Biochemist: The target is NrdI from Erysipelotrichaceae, a flavoprotein partner of ribonucleotide reductase, and the binder is a 70-residue minibinder.

Target sequence: MKLVYASRTGNVEKLVNRLNADNVLKITTGEETVDEPVLLITYTDGVGQLPAIVAAFVEKNRPYVKAAAVSGNKERHPNTFGFAANVLKDTYQVPVLTIFNKDGDEETDAVIRNALNA

Starting binder: SPLTPEERREEDRVAGLSSRVLRTIREAREAREAAAARGEPPDEELEAIQEAGIALSRLMIRAFSRPGWP

Predicted complex (target, then binder):
């Protein structure tokens, strides 16, 4: 499965680097295209929402987006921490495997590695 | 830096509106899926509700992703 990610402050990028995956694409515009199954890792923006470039990528590539993991900031945005995950699930029908704080932890890494290898 | 009281109040309002939209989409989809599981014909009204909710969700994503939004 292809690992596709977006990162603004480096948190998601730290996690992706720890995974040491071979098949990785970073979203920079939202106009990127894929032709294979994707695991999406995204940050949240503004009021905890799905970033516009990520929404554009999902809309363009929806049949390939099989699952997602979402990074948030519980300290800064406690009331909107899960909003982007709910948009992915309810608007785009993308299953959300985990919602993690900032750059995540060992449990986050394990969940994502298991999904990549499935 | 921390959100101002005004920014936090607006964030709470947007979160509330967004939650209502997403709940509407989810409920319409679940009702359509349940009816399909029972072998019932498609409900055009539920389909229209779901489509309208999705369109509103897209508008909210665009509106809240602009630079300078609180």
């Amino acid at each position: 499965m292809k690992l596709v990610y977006a990162s603004r402050t480096g948190n998601v990028e730290k996690l992706v680097n720890r995974l040491n995956a071979d098949n990785v694409l970073k979203i920079t515009t939202g106009e990127e295209t894929v032709d294979e199954p994707v695991l999406l890792i995204t940050y949240t923006d503004g009021v905890g929402q799905l970033p516009a470039i990520v929404a554009a990528f999902v809309e363009k590539n929806r049949p390939y987006v099989k699952a997602a993991a979402v990074s948030g900031n519980k300290e800064r945005h406690p009331n909107t921490f899960g909003f982007a995950a709910n948009v992915l699930k309810d608007t785009y029908q993308v299953p959300v495997l985990t919602i993690f704080n900032k750059d995540g932890d060992e449990e986050t890494d394990a969940v994502i590695r298991n999904a990549l290898n499935a | 830096s921390p959100l101002t009281p005004e920014e936090r109040r607006e964030e709470d309002r947007v979160a509330g509106l967004s939650s209502r939209v997403l709940r509407t989409i989810r409920e319409a989809r679940e009702a359509r899926e349940a009816a399909a599981a029972r072998g019932e014909p498609p409900d055009e009204e539920l389909e229209a509700i779901q489509e309208a909710g999705i369109a509103l969700s897209r508008l909210m994503i665009r509106a809240f992703s602009r630079p300078g939004w609180p």

What is the site like?

Structural biologist: It spans target loops around V47 and H77 and helices bearing A55, E59, F83, V87 and D90, mixing hydrophobic and charged surface. Every structure is computed, and each effect reflects a prediction model's assessment of the interface, not a measurement. Each round alters the best binder so far, the parent.

Biochemist: What does L3G do?

Structural biologist: Binder L3, in the N-terminal loop, rests against target R76. The variant scores below the parent. It has no reliable placement, though glycine plausibly loses that contact and loosens the loop.

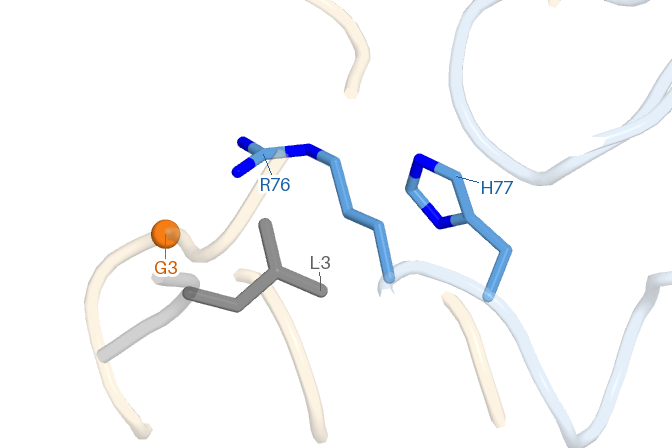
L3G overlaid on the parent's pose near target R76 and H77, with the old side chain gray, the new residue orange and target residues blue. Only one of the repeated predictions is pictured each time, with dashes for its possible hydrogen bonds; the text follows the consensus of the predictions, so the two can differ.

Biochemist: What about E11T, R29P and I61M?

Structural biologist: In helix 1, E11 hydrogen-bonds to target H77 and R29 forms a salt bridge with target D90; in helix 2, I61 meets target A52 and A55. Predicted affinity falls sharply, leaving the binding geometry uncertain. Proline may break the helix, but its effect isn't isolated.

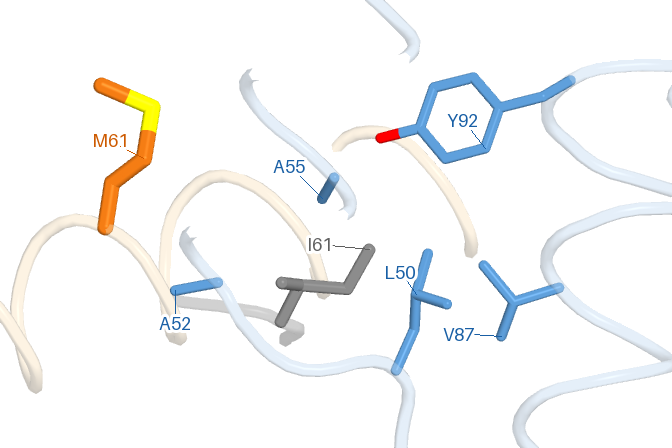
I61M overlaid on the parent's pose among target A52, A55, V87 and Y92.

Biochemist: And S65Q?

Structural biologist: S65, in the C-terminal loop, only grazes target Q49 through A52. Predicted affinity rises greatly, and this becomes the parent. Q65 lies against target A52, while binder S57 and R58 gain packing with target T91 and E59, respectively. The longer side chain probably spans a gap that serine cannot, helping seat helix 2.

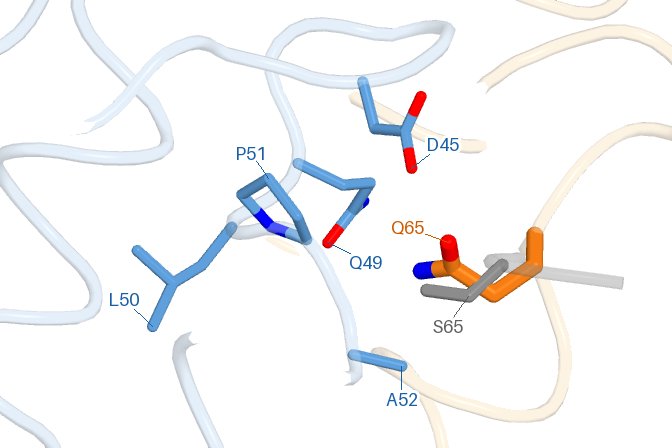
S65Q beside target Q49, L50, P51 and A52.

Biochemist: How does D12N fare?

Structural biologist: D12, in helix 1, hydrogen-bonds to target N79. The variant scores far below the parent and cannot be placed confidently. The neutral amide may be a poorer hydrogen-bond acceptor, a loss that seems to matter in this parent.

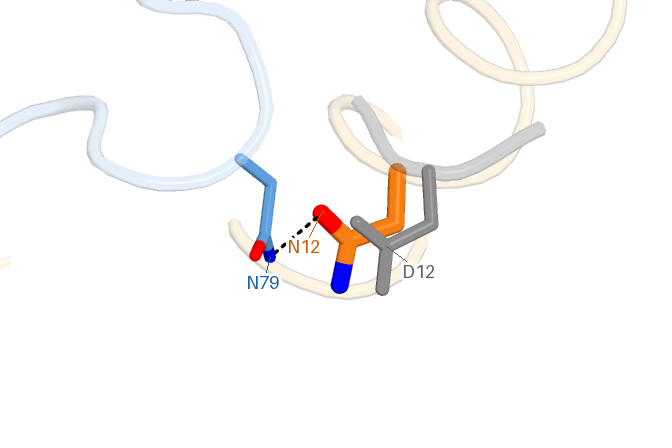
D12N beside target N79.

Biochemist: What happens with S18P, I25N and Q50M?

Structural biologist: Binder S18 hydrogen-bonds to target Q49 and touches its F83. I25 skims target D90 and T91, and Q50 skims target Q93. Predicted affinity decreases steeply, with no dependable contacts to inspect. Proline could distort helix 1, and asparagine could weaken hydrophobic packing within the binder.

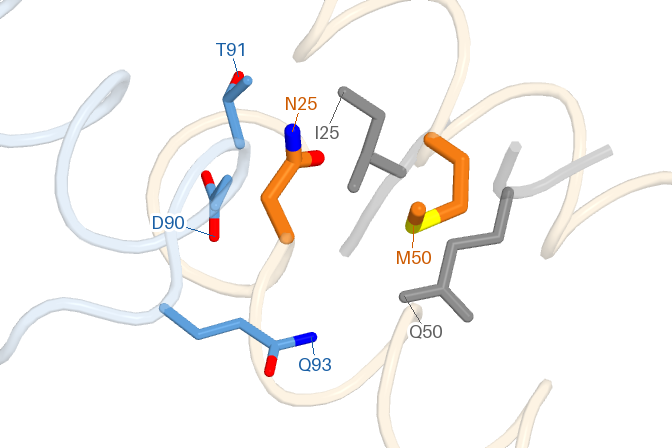
I25N and Q50M overlaid on the parent's pose near target D90, T91 and Q93.

Biochemist: What about L3W?

Structural biologist: In this parent, L3 contacts both R76 and H77 of the target. The variant is expected to be a much weaker binder. Its placement is unresolved, but tryptophan may be too bulky against that target loop.

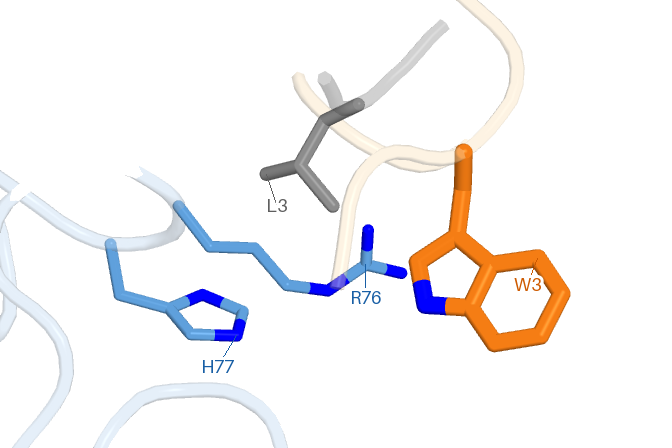
L3W overlaid on the parent's pose near target R76 and H77.

Biochemist: And D12N with T24I and R62K?

Structural biologist: D12 hydrogen-bonds to target N79, T24 has no consistent target partner, and R62 forms a salt bridge with target E59. Predicted affinity increases, so all three enter the parent. N12 only brushes target N79, and neither I24 nor K62 steadily touches the target. Elsewhere, binder E11 gains a hydrogen bond to target T80, and binder R66 settles against target V47.

Since D12N alone is harmful, one or both companions apparently compensate. A small shift in seating is possible, but the contacts don't reveal which substitution is responsible.

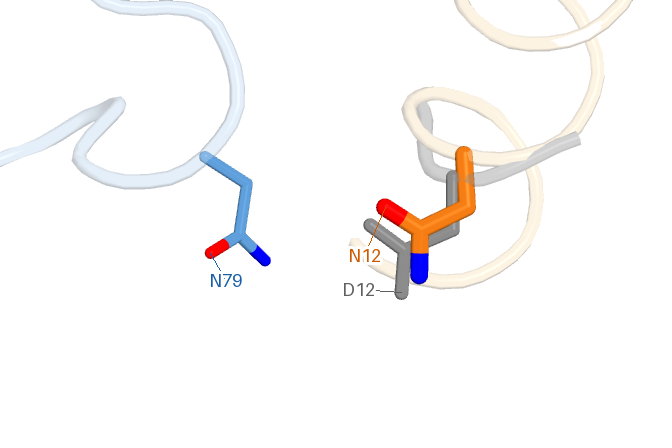
D12N in the triple variant, beside target N79.

Biochemist: What do V14F, I61V and W69L do?

Structural biologist: V14 touches target V47, I61 nestles among target A55, V87 and Y92, and W69 covers target G46 and V47. This scores far below the parent. F14 reaches more of the target, including Q49 and F83, but V61 hardly reaches its hydrophobic patch, and L69 trades packing for a backbone hydrogen bond to target H77. Binder R26 and R66 also lose packing. The losses probably outweigh the added contacts.

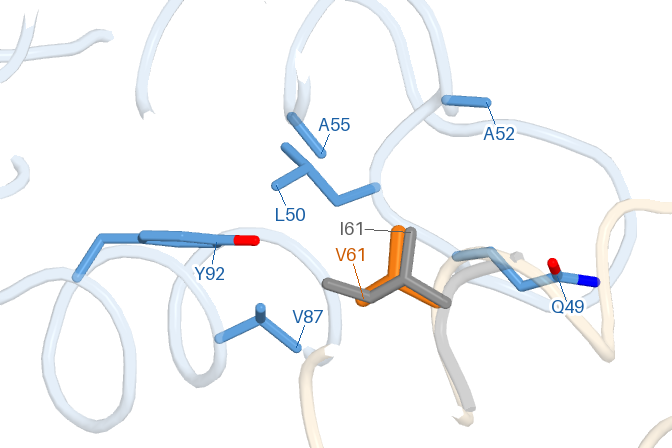
I61V among target L50, A55, V87 and Y92.

Biochemist: How about R8M, I25L and R66K?

Structural biologist: R8 and I25, both in helix 1, lie at the fringe, near target N79 and D90 respectively, while R66 leans on target V47. Predicted affinity falls a long way. No trustworthy complex emerges, so contacts can't explain the loss, although two of these substitutions look conservative.

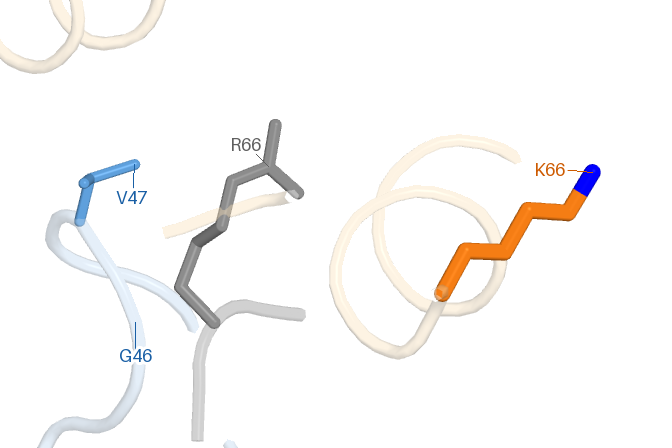
R66K overlaid on the parent's pose near target G46 and V47.

Biochemist: And S18T, L22T and I54Y?

Structural biologist: S18 hydrogen-bonds to target Q49, L22 lies across target N86, V87 and D90, and I54 meets target T91. The variant is expected to be a far weaker binder. T18 and Y54 keep those partners, while T22 loses target N86. That alone hardly explains the drop; two beta-branched threonines may also destabilize helix 1.

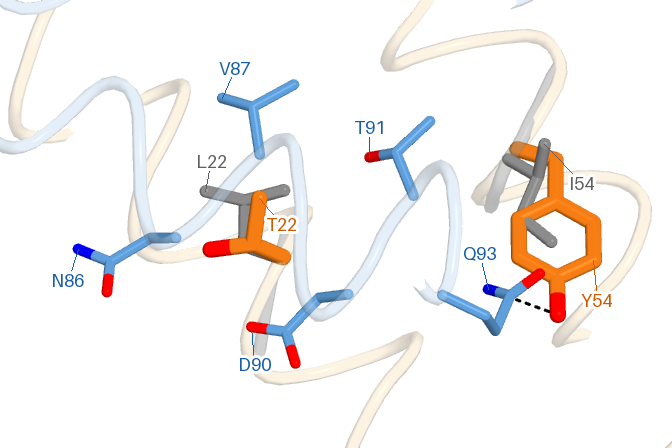
L22T and I54Y near target N86, V87, D90 and T91.

Biochemist: What comes of E11F, L22K and I54S?

Structural biologist: E11 now hydrogen-bonds to target H77 and T80, while L22 and I54 cover the target helix around V87 and T91. Predicted affinity decreases greatly, and the docking is uncertain. Phenylalanine cannot make glutamate's hydrogen bonds, and lysine and serine probably suit the hydrophobic contacts poorly.

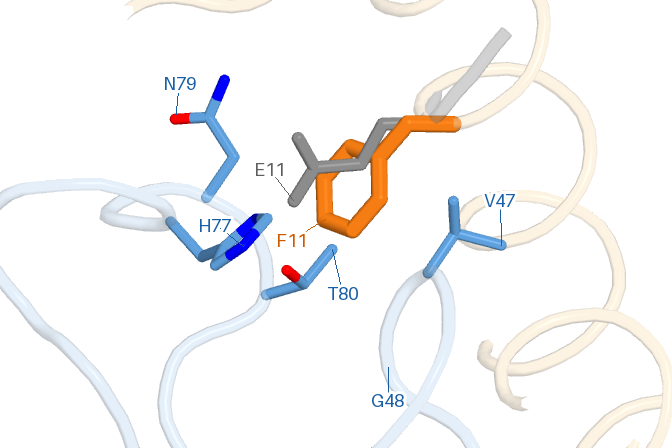
E11F overlaid on the parent's pose near target V47, H77 and T80.

Biochemist: What does L3H do?

Structural biologist: L3 sits against target H77 here. Histidine scores far below the parent, without a reliable bound arrangement. With glycine and tryptophan also losing, this position seems to prefer a medium-sized aliphatic side chain.

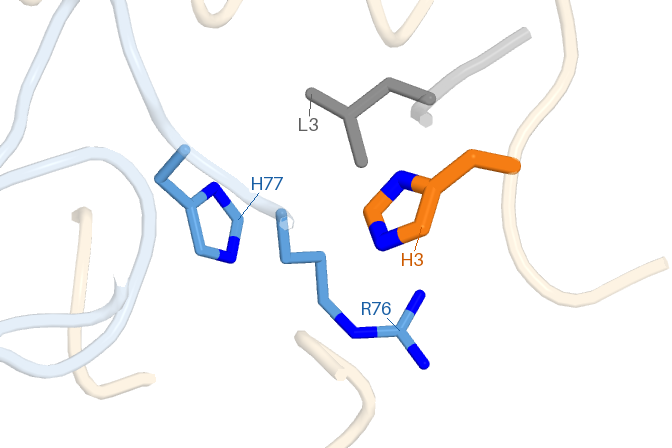
L3H overlaid on the parent's pose near target R76 and H77.

Biochemist: And E44P?

Structural biologist: E44, in helix 2, makes no lasting target contact. Predicted affinity is essentially unchanged, and the parent stays. P44 doesn't engage the target either; it lies near the start of the helix, where proline is probably easier to accommodate.

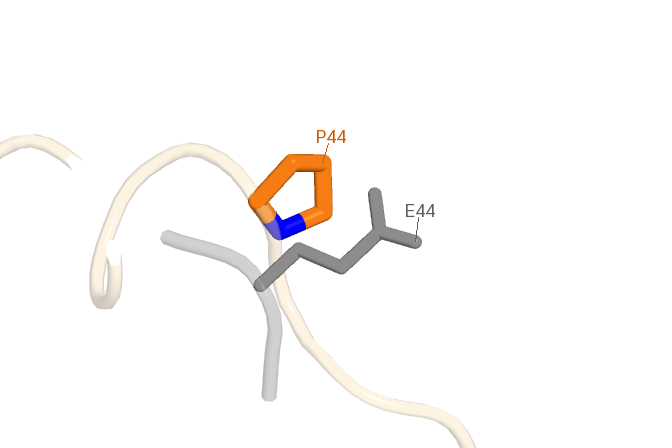
E44P, with no target residue close enough to draw.

Biochemist: What about R58Y, Q65M and P70A?

Structural biologist: R58 forms a salt bridge with target E59. Q65 now hydrogen-bonds to the target backbone at L50 and A52, and P70's backbone bonds to target R76 and H77. Predicted affinity falls heavily, with no convincing placement. Tyrosine lacks the charge and methionine the amide for those side-chain interactions, so either could contribute, as could a looser tail.

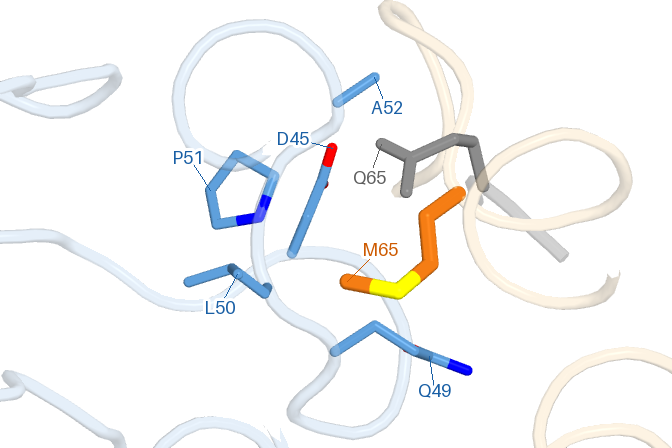
Q65M beside target Q49, L50, P51 and A52.

Biochemist: How do R26N, R29Y and R66Q fare?

Structural biologist: R26 and R29 both form salt bridges with target D90, and R66 touches target V47. The variant is expected to be a much weaker binder. Its contacts are unresolved, but removing both positive charges beside that aspartate is a plausible cause.

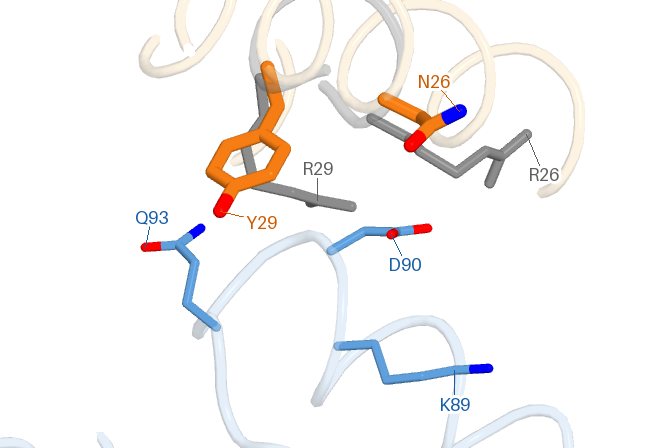
R26N and R29Y overlaid on the parent's pose near target K89, D90 and Q93.

Biochemist: And R8K, R26N and S57F?

Structural biologist: R8 grazes target N79, R26 pairs with target D90, and S57 hydrogen-bonds to target T91. The combination scores far below the parent and has no settled position. Phenylalanine may crowd a spot suited to a small hydroxyl, while asparagine gives up a salt bridge.

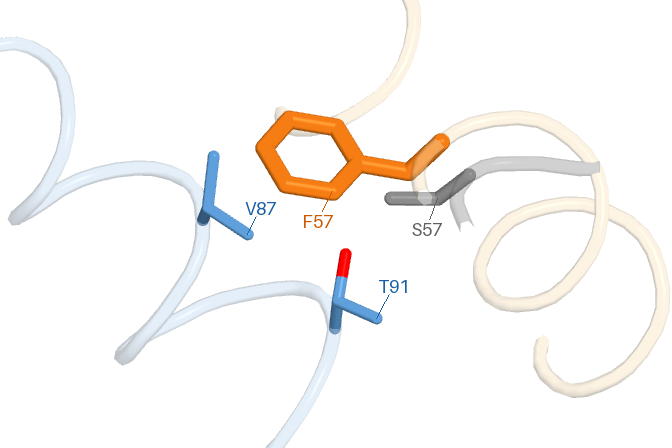
S57F overlaid on the parent's pose near target V87 and T91.

Biochemist: What happens with A15L, R29H and P70D?

Structural biologist: A15 sits against target F83, R29 pairs with target D90, and P70 holds target R76 and H77 through its backbone. Predicted affinity decreases sharply, and the complex is uncertain. Leucine might crowd the aromatic ring, and the shorter, mostly neutral histidine is probably a poor stand-in for arginine.

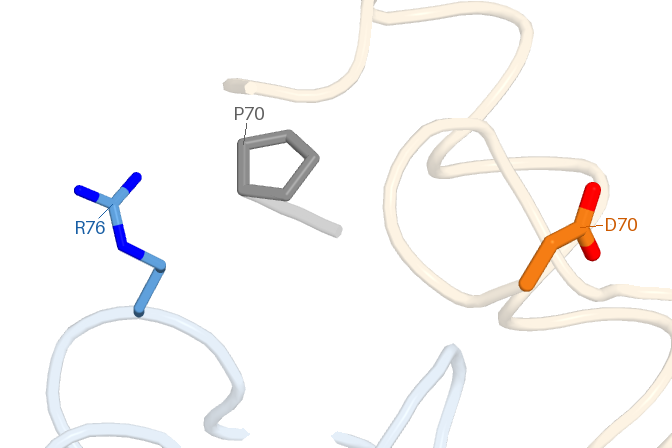
P70D overlaid on the parent's pose near target R76.

Biochemist: What about R8W?

Structural biologist: R8 has only that glancing contact with target N79. Predicted affinity falls steeply, with no reliable binding geometry. So slight a contact doesn't explain this; arginine may support the binder's own acidic helix.

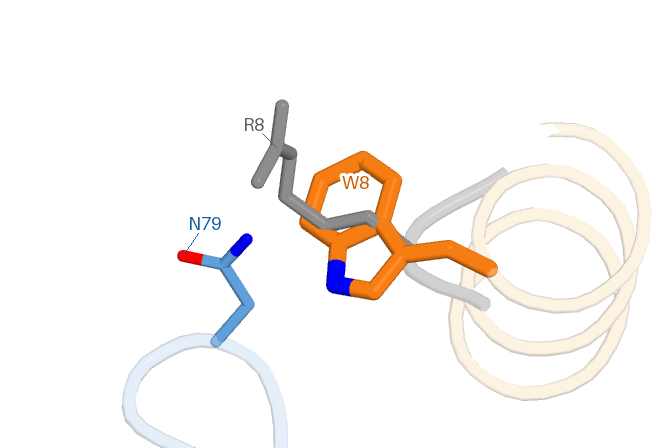
R8W overlaid on the parent's pose near target N79.

Biochemist: And S57L, R66Q and P67G?

Structural biologist: S57 hydrogen-bonds to target T91, R66 rests on target V47, and P67 has no regular target partner. This scores far below the parent and cannot be confidently positioned. Leucine replaces a hydroxyl with bulk, and glycine may loosen the loop, but their effects aren't separated.

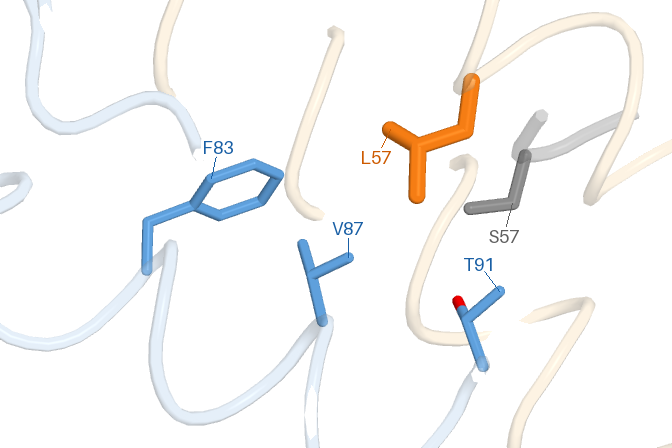
S57L near target F83, V87 and T91.

Biochemist: Which design comes out best overall?

Structural biologist: The one carrying D12N, T24I, R62K and S65Q, which scores far above the start and has a confidently predicted interface.

Its sequence: SPLTPEERREENRVAGLSSRVLRIIREAREAREAAAARGEPPDEELEAIQEAGIALSRLMIKAFQRPGWP

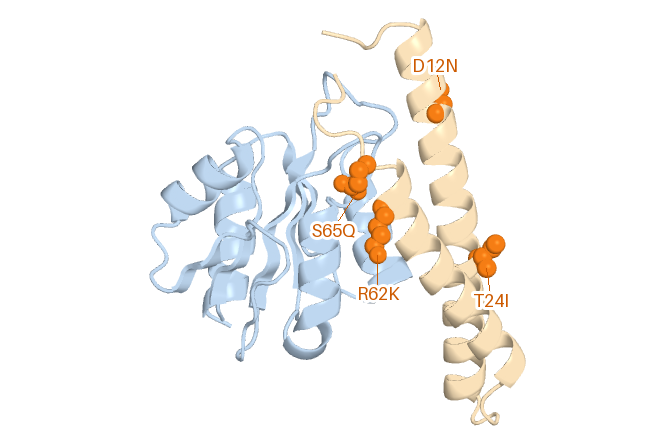
The final complex, with the target pale blue, the binder pale orange and the substituted side chains as orange spheres.

Biochemist: So what does this target want from a binder?

Structural biologist: The predictions most clearly favor glutamine at binder position 65, reaching the target backbone at L50 and A52, along with leucine at 3 and, for unclear reasons, arginine over tryptophan at 8. Asparagine at 12 is favored only in the company of I24 and K62.

Combined substitutions give less certain support for the rest. Binder L22 and I61 supply aliphatic packing around target V87, and binder V14 and W69 cover target V47. Binder E11 offers a carboxylate to target H77 and T80, arginines at 26 and 29 pair with target D90, and another at 58 pairs with target E59. Small side chains seem to suit binder positions 15 and 57, facing target F83 and T91. The predictions argue against adding bulk there, shrinking the hydrophobic anchors, removing those charged partners, or putting proline within helix 1.